# Side-chain substitutions in a nanobody designed against a Pseudomonas phage head protein

The target was a phage head protein from an unclassified Pseudomonas, possibly a single domain of it. The site was a largely hydrophobic stretch of helices and loops, with several charged residues.

Target sequence: MQSPPCRRWLASHDPFWPRIDLTTLRHALDLCPSVSDVRLELATRVAVDHVAQDLAHWRKVLREQGYRYLEDLPVATDKQPGLACTYLRAVQVQTRQLLQRGFDSAAEVSHE

Starting binder, a 112-residue nanobody (VHH): EVQLVESGGGLVQAGGSLRLSCVASGITSIIGAAAWYRQPPGNERDWVATIFPKYLDYADSVKGRFTVSRDNAKNTLYLQMNSLEPEDTATYYCWDYVRKIWGQGTLVTVSS

A model of the two together, with the target as the first chain:
Amino acid sequence: MQSPPCRRWLASHDPFWPRIDLTTLRHALDLCPSVSDVRLELATRVAVDHVAQDLAHWRKVLREQGYRYLEDLPVATDKQPGLACTYLRAVQVQTRQLLQRGFDSAAEVSHE
Amino acid sequence: EVQLVESGGGLVQAGGSLRLSCVASGITSIIGAAAWYRQPPGNERDWVATIFPKYLDYADSVKGRFTVSRDNAKNTLYLQMNSLEPEDTATYYCWDYVRKIWGQGTLVTVSS
Repeated sequence: MQSPPCRRWLASHDPFWPRIDLTTLRHALDLCPSVSDVRLELATRVAVDHVAQDLAHWRKVLREQGYRYLEDLPVATDKQPGLACTYLRAVQVQTRQLLQRGFDSAAEVSHE
Repeated sequence: EVQLVESGGGLVQAGGSLRLSCVASGITSIIGAAAWYRQPPGNERDWVATIFPKYLDYADSVKGRFTVSRDNAKNTLYLQMNSLEPEDTATYYCWDYVRKIWGQGTLVTVSS
């Protein structure tokens, strides 16, 4: 038996945000097999936290209007992506950027 | 009684540029999450781009040519369209996800 499966789902601190499917994310990012599941999870967690913090005020406003989850916002037509899709792509873009900077980035741990 | 009003459409030659505006009127509120759609003559409305406070998502057909931006002080959403092609000919609409409303549309015609 190979090692136990990596975490498939990564949740934001606030349940308003949809969970990230790390398996789907790996495929969407077209990652080299050398990028470990641990490295992917860590980069994704940083991305999720950053996006959620950037949008915290907006989330608060929507929650006050009665929206508990991002998926509760309606779509205009069946053919359009919902806002959950836009959130997931934002996380995807930031995760890619973090992985491209990897452990080479002094900015992640920089005191500068 | 919030209304969305698009403007800035017109006739432009292929390769040209246009900037569309979508103004929220009727109350002093900020467009929070919005999208641009377009309806080519004789066709259904197609998704073009979404703005999700700070985060952007684009249809593949417009990536790199179109840019969405926002001016919160003016309650205005913009669509900058560069390198226009005849296939971009359509009536362009804005959509507000929270208020579930469409604008009236502004016609863009791209001649070859």

On the target, the helices contributed V51, D54, L55, W58, L62, L83, T86, R89 and A90, among others, while the loops supplied Y67 and much of the stretch from L73 to P81. Numbering is sequential along each chain and follows no antibody scheme.

All structures and outcomes here were computed, and none was measured. Each step altered the best design so far, called the reference, and was compared with it. Substitutions always refer to the binder.

## Step 1. F52L

F52L was predicted to raise binding. In CDR2, the binder's F52 had reached target W17, L55, W58, L70, L83, T86 and Y87, whereas leucine touched only L55, W58 and T86. The loss of contacts did not explain the gain, although a smaller, more flexible hydrophobic side chain may have fitted with less strain. This variant became the reference.

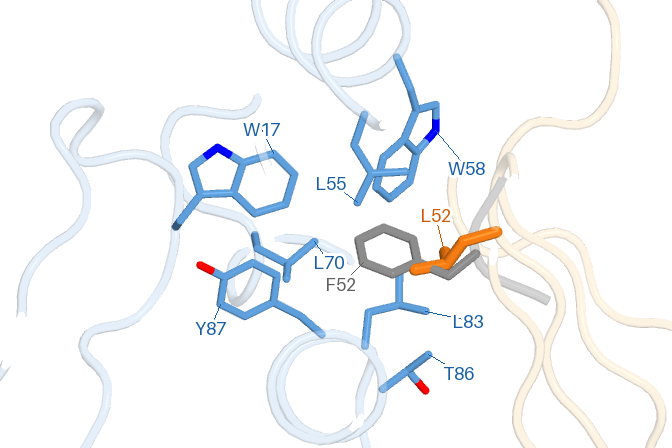
F52L with target W17, L55, W58, L70, L83, T86 and Y87, showing the old side chain in gray, the new one in orange and target residues in blue. Throughout, dashed lines are the polar contacts of just the one model drawn; a bond that most other predictions lack is treated as absent in the text.

## Step 2. T50I, P53I and Y55I

The variant combining T50I, P53I and Y55I appeared, in the model, to bind less strongly than the reference. Within CDR2, I50 made firmer contact with target T86, and I53 kept proline's contacts with target L55 and W58. I55 retained target L55 and A90 but lost V51 and D54, including the hydrogen bond to D54. The binder's D57 also lost its hydrogen bond to target T86. Removing the tyrosine was a plausible cause, though it was not isolated, and the set was discarded.

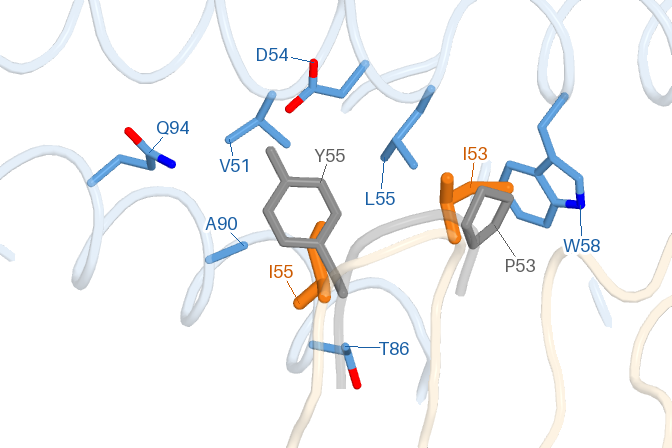
Y55I and P53I near target V51, D54, L55, W58 and A90.

## Step 3. G32V

The predicted binding outlook for G32V was neutral. Glycine in CDR1 had only grazed target W58, and valine rested against it. In CDR3, the binder's Y97 gained target L73, while its V98 gained V61 and moved a backbone hydrogen bond from target Y67 to Q65. The binder's P53 lost W58, so gains and losses may have cancelled. The reference was unchanged.

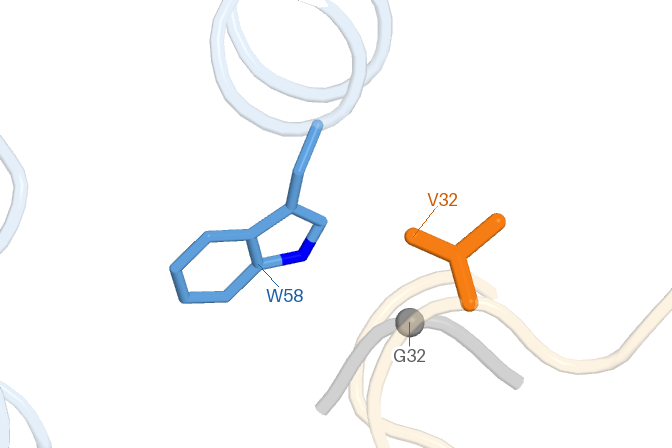
G32V beside target W58.

## Step 4. D57Y

With D57Y, predicted binding went down. The CDR2 aspartate had formed a hydrogen bond to target T86 and a salt bridge with R89. Tyrosine lay against target C85, T86 and R89 but made neither polar interaction. A bulky ring may have been a poor replacement for a small polar group at this spot, and it was not kept.

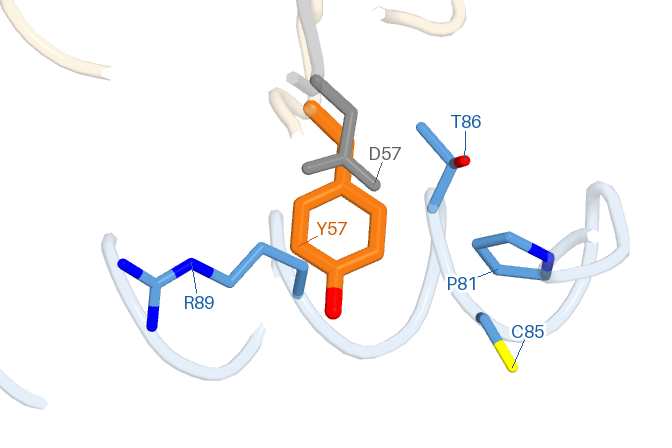
D57Y with target P81, C85, T86 and R89.

## Step 5. V98I

The V98I variant was expected to bind about as strongly as the reference. Valine in CDR3 had touched target L62 and L73, with a backbone hydrogen bond to Y67. Isoleucine kept only L62, which suggested that this hydrophobic contact mattered more than the others. Valine was retained.

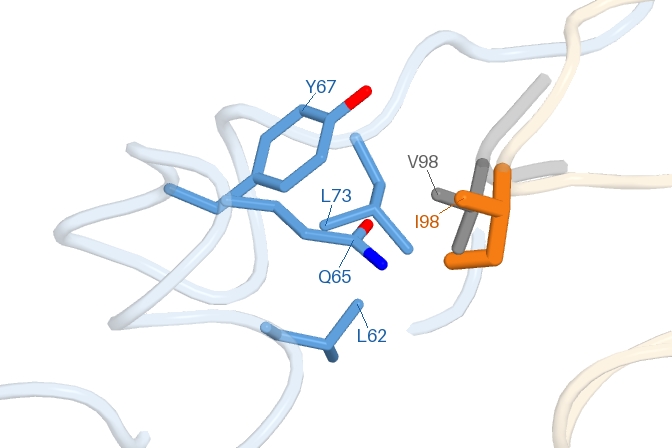
V98I among target L62, Q65, Y67 and L73.

## Step 6. P53M, D57N and Y97F

For P53M, D57N and Y97F together, the computed outlook was positive. M53 lay against target L55 and W58, as proline had, and F97 in CDR3 kept tyrosine's contact with target L83. N57 still touched target T86 but gave up the hydrogen bond to it and the salt bridge with R89. The binder's L52 also lost T86.

These contacts did not account for the improvement. Methionine's flexibility and phenylalanine's lack of a hydroxyl may have suited their nonpolar neighbors, but no substitution could be credited alone. All three entered the new reference.

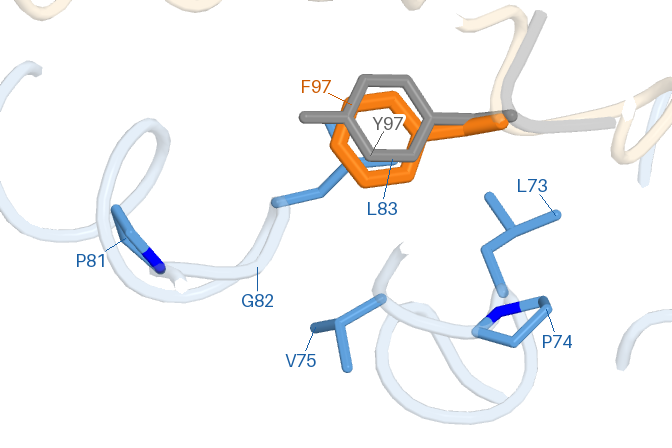
Y97F with target L73, P74, V75, P81, G82 and L83.

## Step 7. M53A, F97V and K100G

M53A, F97V and K100G jointly lowered predicted binding. A53 kept target L55 but no longer reached W58, V97 still met target L83, and G100 in CDR3 lost lysine's contact with target P74. The binder's L52 picked up target T86 and Y87. Shrinking all three side chains probably left less nonpolar surface buried, although their separate effects were unknown. None was carried forward.

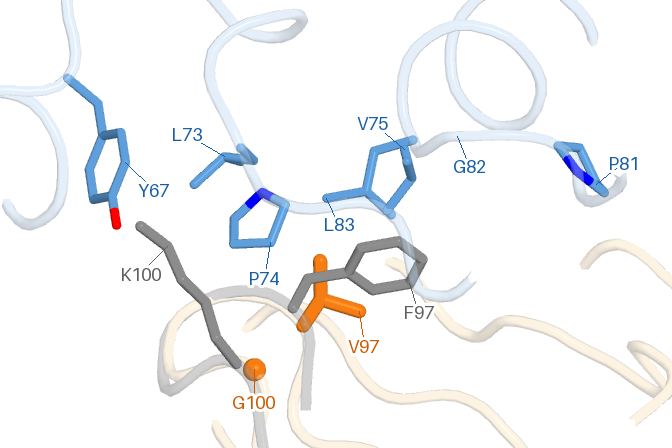
F97V and K100G near target Y67, L73, P74 and L83.

## Step 8. K100Q

Modelling suggested that the K100Q variant bound about as well as the reference. Glutamine lay against target P74 as lysine had, so the positive charge seemed unnecessary. New contacts from the binder's T50 to target T86 and from its N57 to target R89 brought no evident benefit. Lysine stayed.

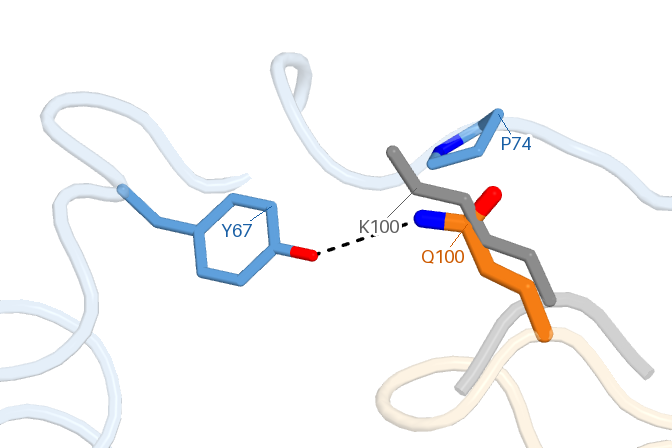
K100Q beside target Y67 and P74.

## Step 9. V98D

The outlook for V98D was a predicted loss of binding. Aspartate formed a hydrogen bond to target W58 but gave up valine's contact with L62 and the backbone hydrogen bond to Y67. Isoleucine had lost that same bond without penalty, so the likelier cause was a charged group replacing the hydrophobic partner of L62. The substitution was rejected.

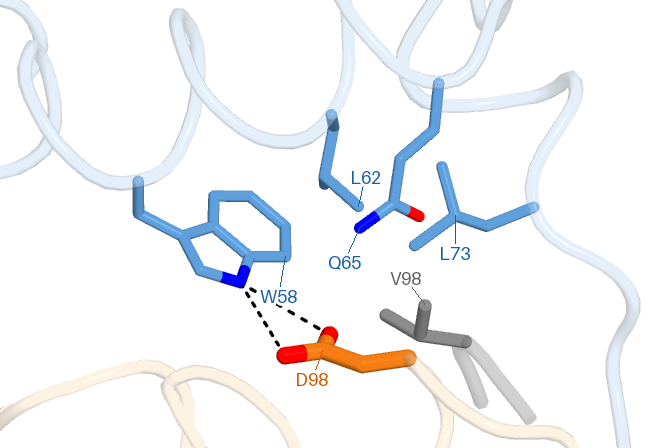
V98D with target W58, L62, Q65 and L73.

## Step 10. S29A

After S29A, predicted binding stayed level. Neither serine nor alanine at this CDR1 position made lasting contact with the target, consistent with a site outside the interface. The binder's T50 gained target T86, and the reference was unchanged.

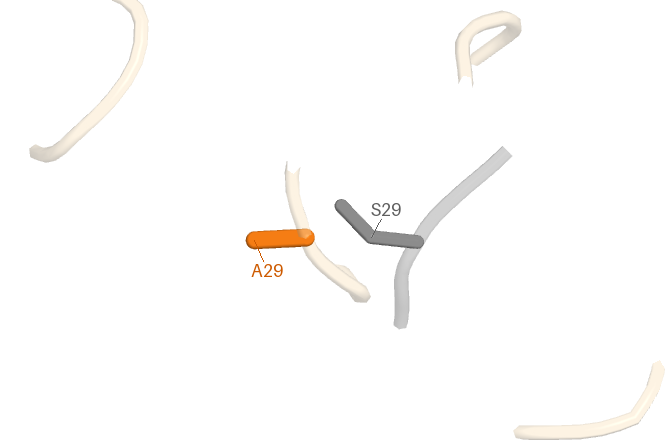
S29A, with no target residue near enough to be drawn.

## Step 11. L52F, K54G and F97H

The variant carrying L52F, K54G and F97H was predicted to bind far less strongly than the reference. F52 regained its broad reach across the target, from W17 to Y87. G54 lost lysine's salt bridge with target D54, and the binder's Y55 no longer rested against that aspartate. H97 kept target L83 and added hydrogen bonds to Q80 and the backbone of P74, while the binder's N57 formed one to target R89.

The added bonds did not compensate. Phenylalanine at 52 had already fared worse than leucine, and weaker engagement of target D54 may have compounded this, but the shares were unresolved. The set was dropped.

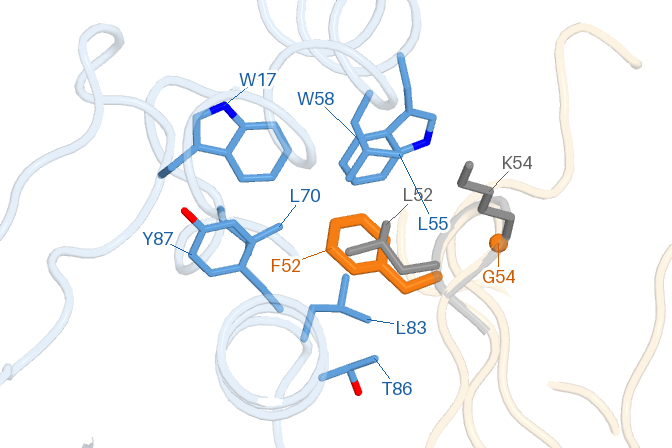
L52F and K54G with target W17, L55, W58, L70, L83, T86 and Y87.

## Step 12. S29A, F97Y and V98N

S29A, F97Y and V98N together had a negative computed outlook. A29 remained away from the target, and Y97 kept target L83. N98 only brushed target W58, L62 and Q65, and lost the backbone hydrogen bond to Y67. S29A had been neutral alone, which pointed to CDR3. A polar residue at 98 was the likelier cause, given V98D, but the restored tyrosine could have contributed. The reference stood.

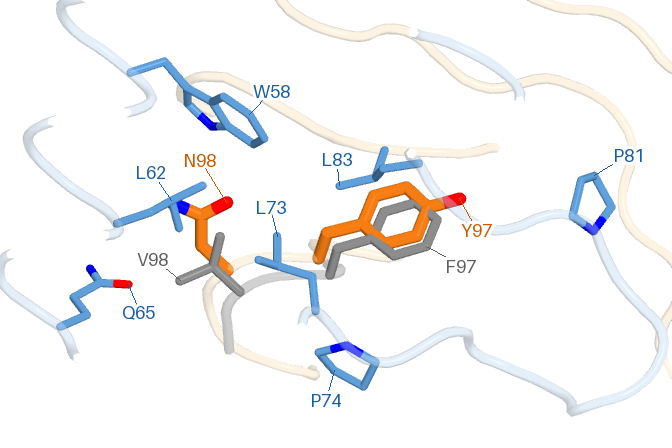
F97Y and V98N near target W58, L62, Q65, P74 and L83.

## Step 13. L52F, Y55F and F97W

Predicted binding fell sharply with L52F, Y55F and F97W. F52 again spread beyond target L55 and W58, and W97 reached target V75 and G82 as well as L83. F55 kept target V51 and A90 but lost L55 and D54, having no hydroxyl for the hydrogen bond. The framework salt bridge from the binder's E44 to target K79 also disappeared. Crowding by the larger rings and the lost polar bonds could each have contributed, and none of the substitutions was kept.

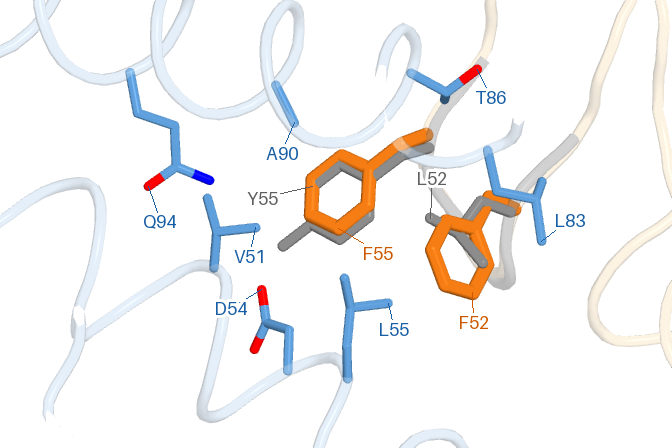
Y55F and L52F with target V51, D54, L55, L83, T86 and A90.

## Step 14. K100I

The K100I variant seemed, by prediction, to match the reference in binding. Isoleucine touched target P74, as lysine and glutamine had, and the binder's T50 gained target T86. The contact with P74 apparently needed only some aliphatic surface, which all three side chains offered. Lysine was again retained.

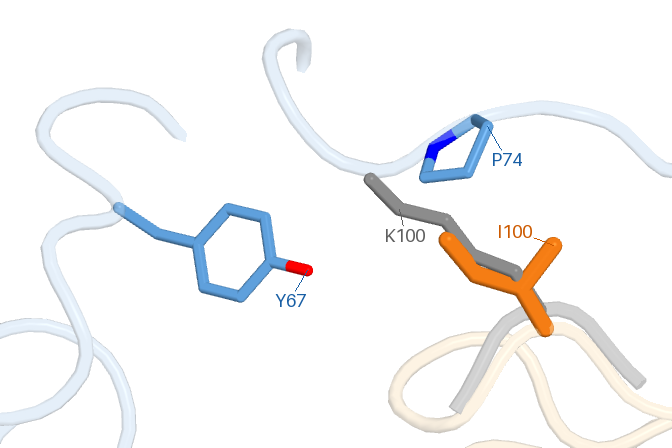
K100I beside target Y67 and P74.

## Step 15. L52R

The predicted outlook for L52R was strongly negative. Leucine had sat against target L55 and W58, but with arginine the binder could not be placed reliably, so its contacts were uncertain. A long, charged side chain was probably incompatible with this hydrophobic patch. Leucine stayed.

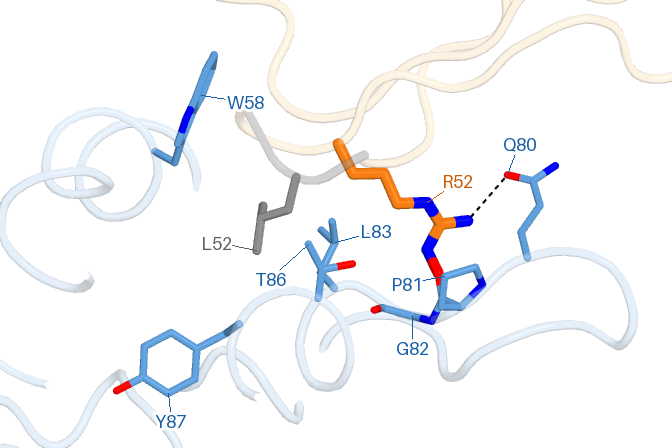
L52R near target W58, Q80, L83, T86 and Y87.

## Step 16. Y55A

Y55A caused a large drop in predicted binding. Alanine touched target T86 and A90 but lost V51, L55 and D54, including the hydrogen bond. The binder's M53 also lost target W58. New contacts from the binder's T50, L52 and V98, to target Q80, Y87 and W58 respectively, did not make up the difference. This single substitution showed the importance of the tyrosine, probably through both ring and hydroxyl, and it was rejected.

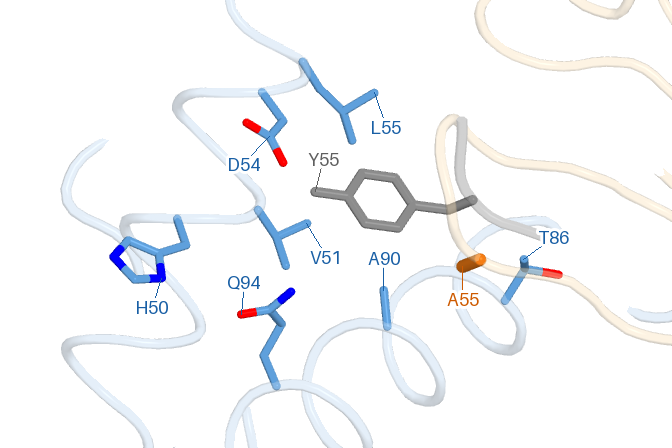
Y55A with target V51, D54, L55, T86 and A90.

## Step 17. G32Y

The G32Y variant was modelled as binding about as strongly as the reference. Tyrosine lay against target W58, and the binder's T50 gained target T86, but its M53 lost W58 and its E44 lost the salt bridge with target K79. As with valine, a side chain at 32 seemed to take over contact with W58 from position 53 without net benefit. Glycine was kept.

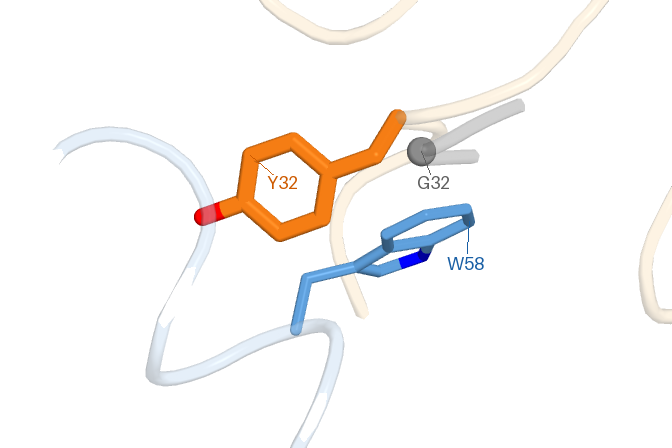
G32Y beside target W58.

## The best design

The best design came from step 6 and carried F52L, P53M, D57N and Y97F. It was predicted to bind far better than the starting nanobody, with moderate confidence in the modelled interface.

Final sequence: EVQLVESGGGLVQAGGSLRLSCVASGITSIIGAAAWYRQPPGNERDWVATILMKYLNYADSVKGRFTVSRDNAKNTLYLQMNSLEPEDTATYYCWDFVRKIWGQGTLVTVSS

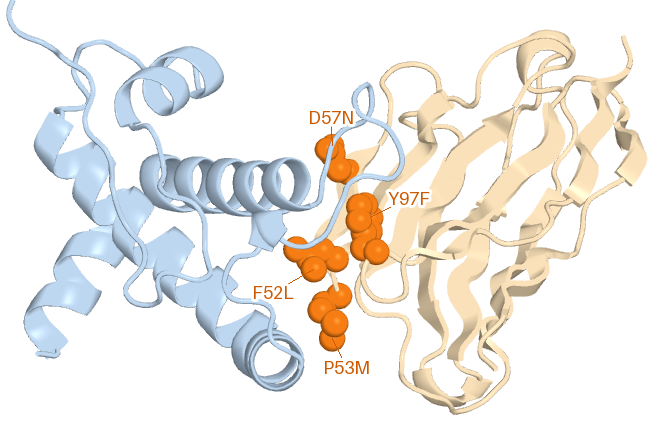
The final complex, with the target in pale blue, the binder in pale orange and side chains that differ from the start as orange spheres.

## What the target wants from a binder

The predictions favored a moderately sized hydrophobic residue at binder position 52, against target L55 and W58, where leucine surpassed phenylalanine and arginine fared very poorly. They also favored tyrosine at 55, covering target V51, L55 and A90 and hydrogen-bonding to D54. At 98, valine or isoleucine suited target L62.

The best design also placed M53 against target W58, N57 against T86 and F97 against L83, but these were supported only as a group. Its K54 formed a salt bridge with target D54 and was never altered alone. The binder's A33, Y37, E44, W47, W95 and W102 completed the interface and went untested. Positions 29, 32 and 100 accepted the single substitutions tried without benefit.

The predictions argued against charge at 52, charged or polar residues at 98, tyrosine at 57 and loss of the tyrosine at 55. Additional contacts alone were a poor guide, and the models favored matching each side chain's size and polarity to its patch of the target.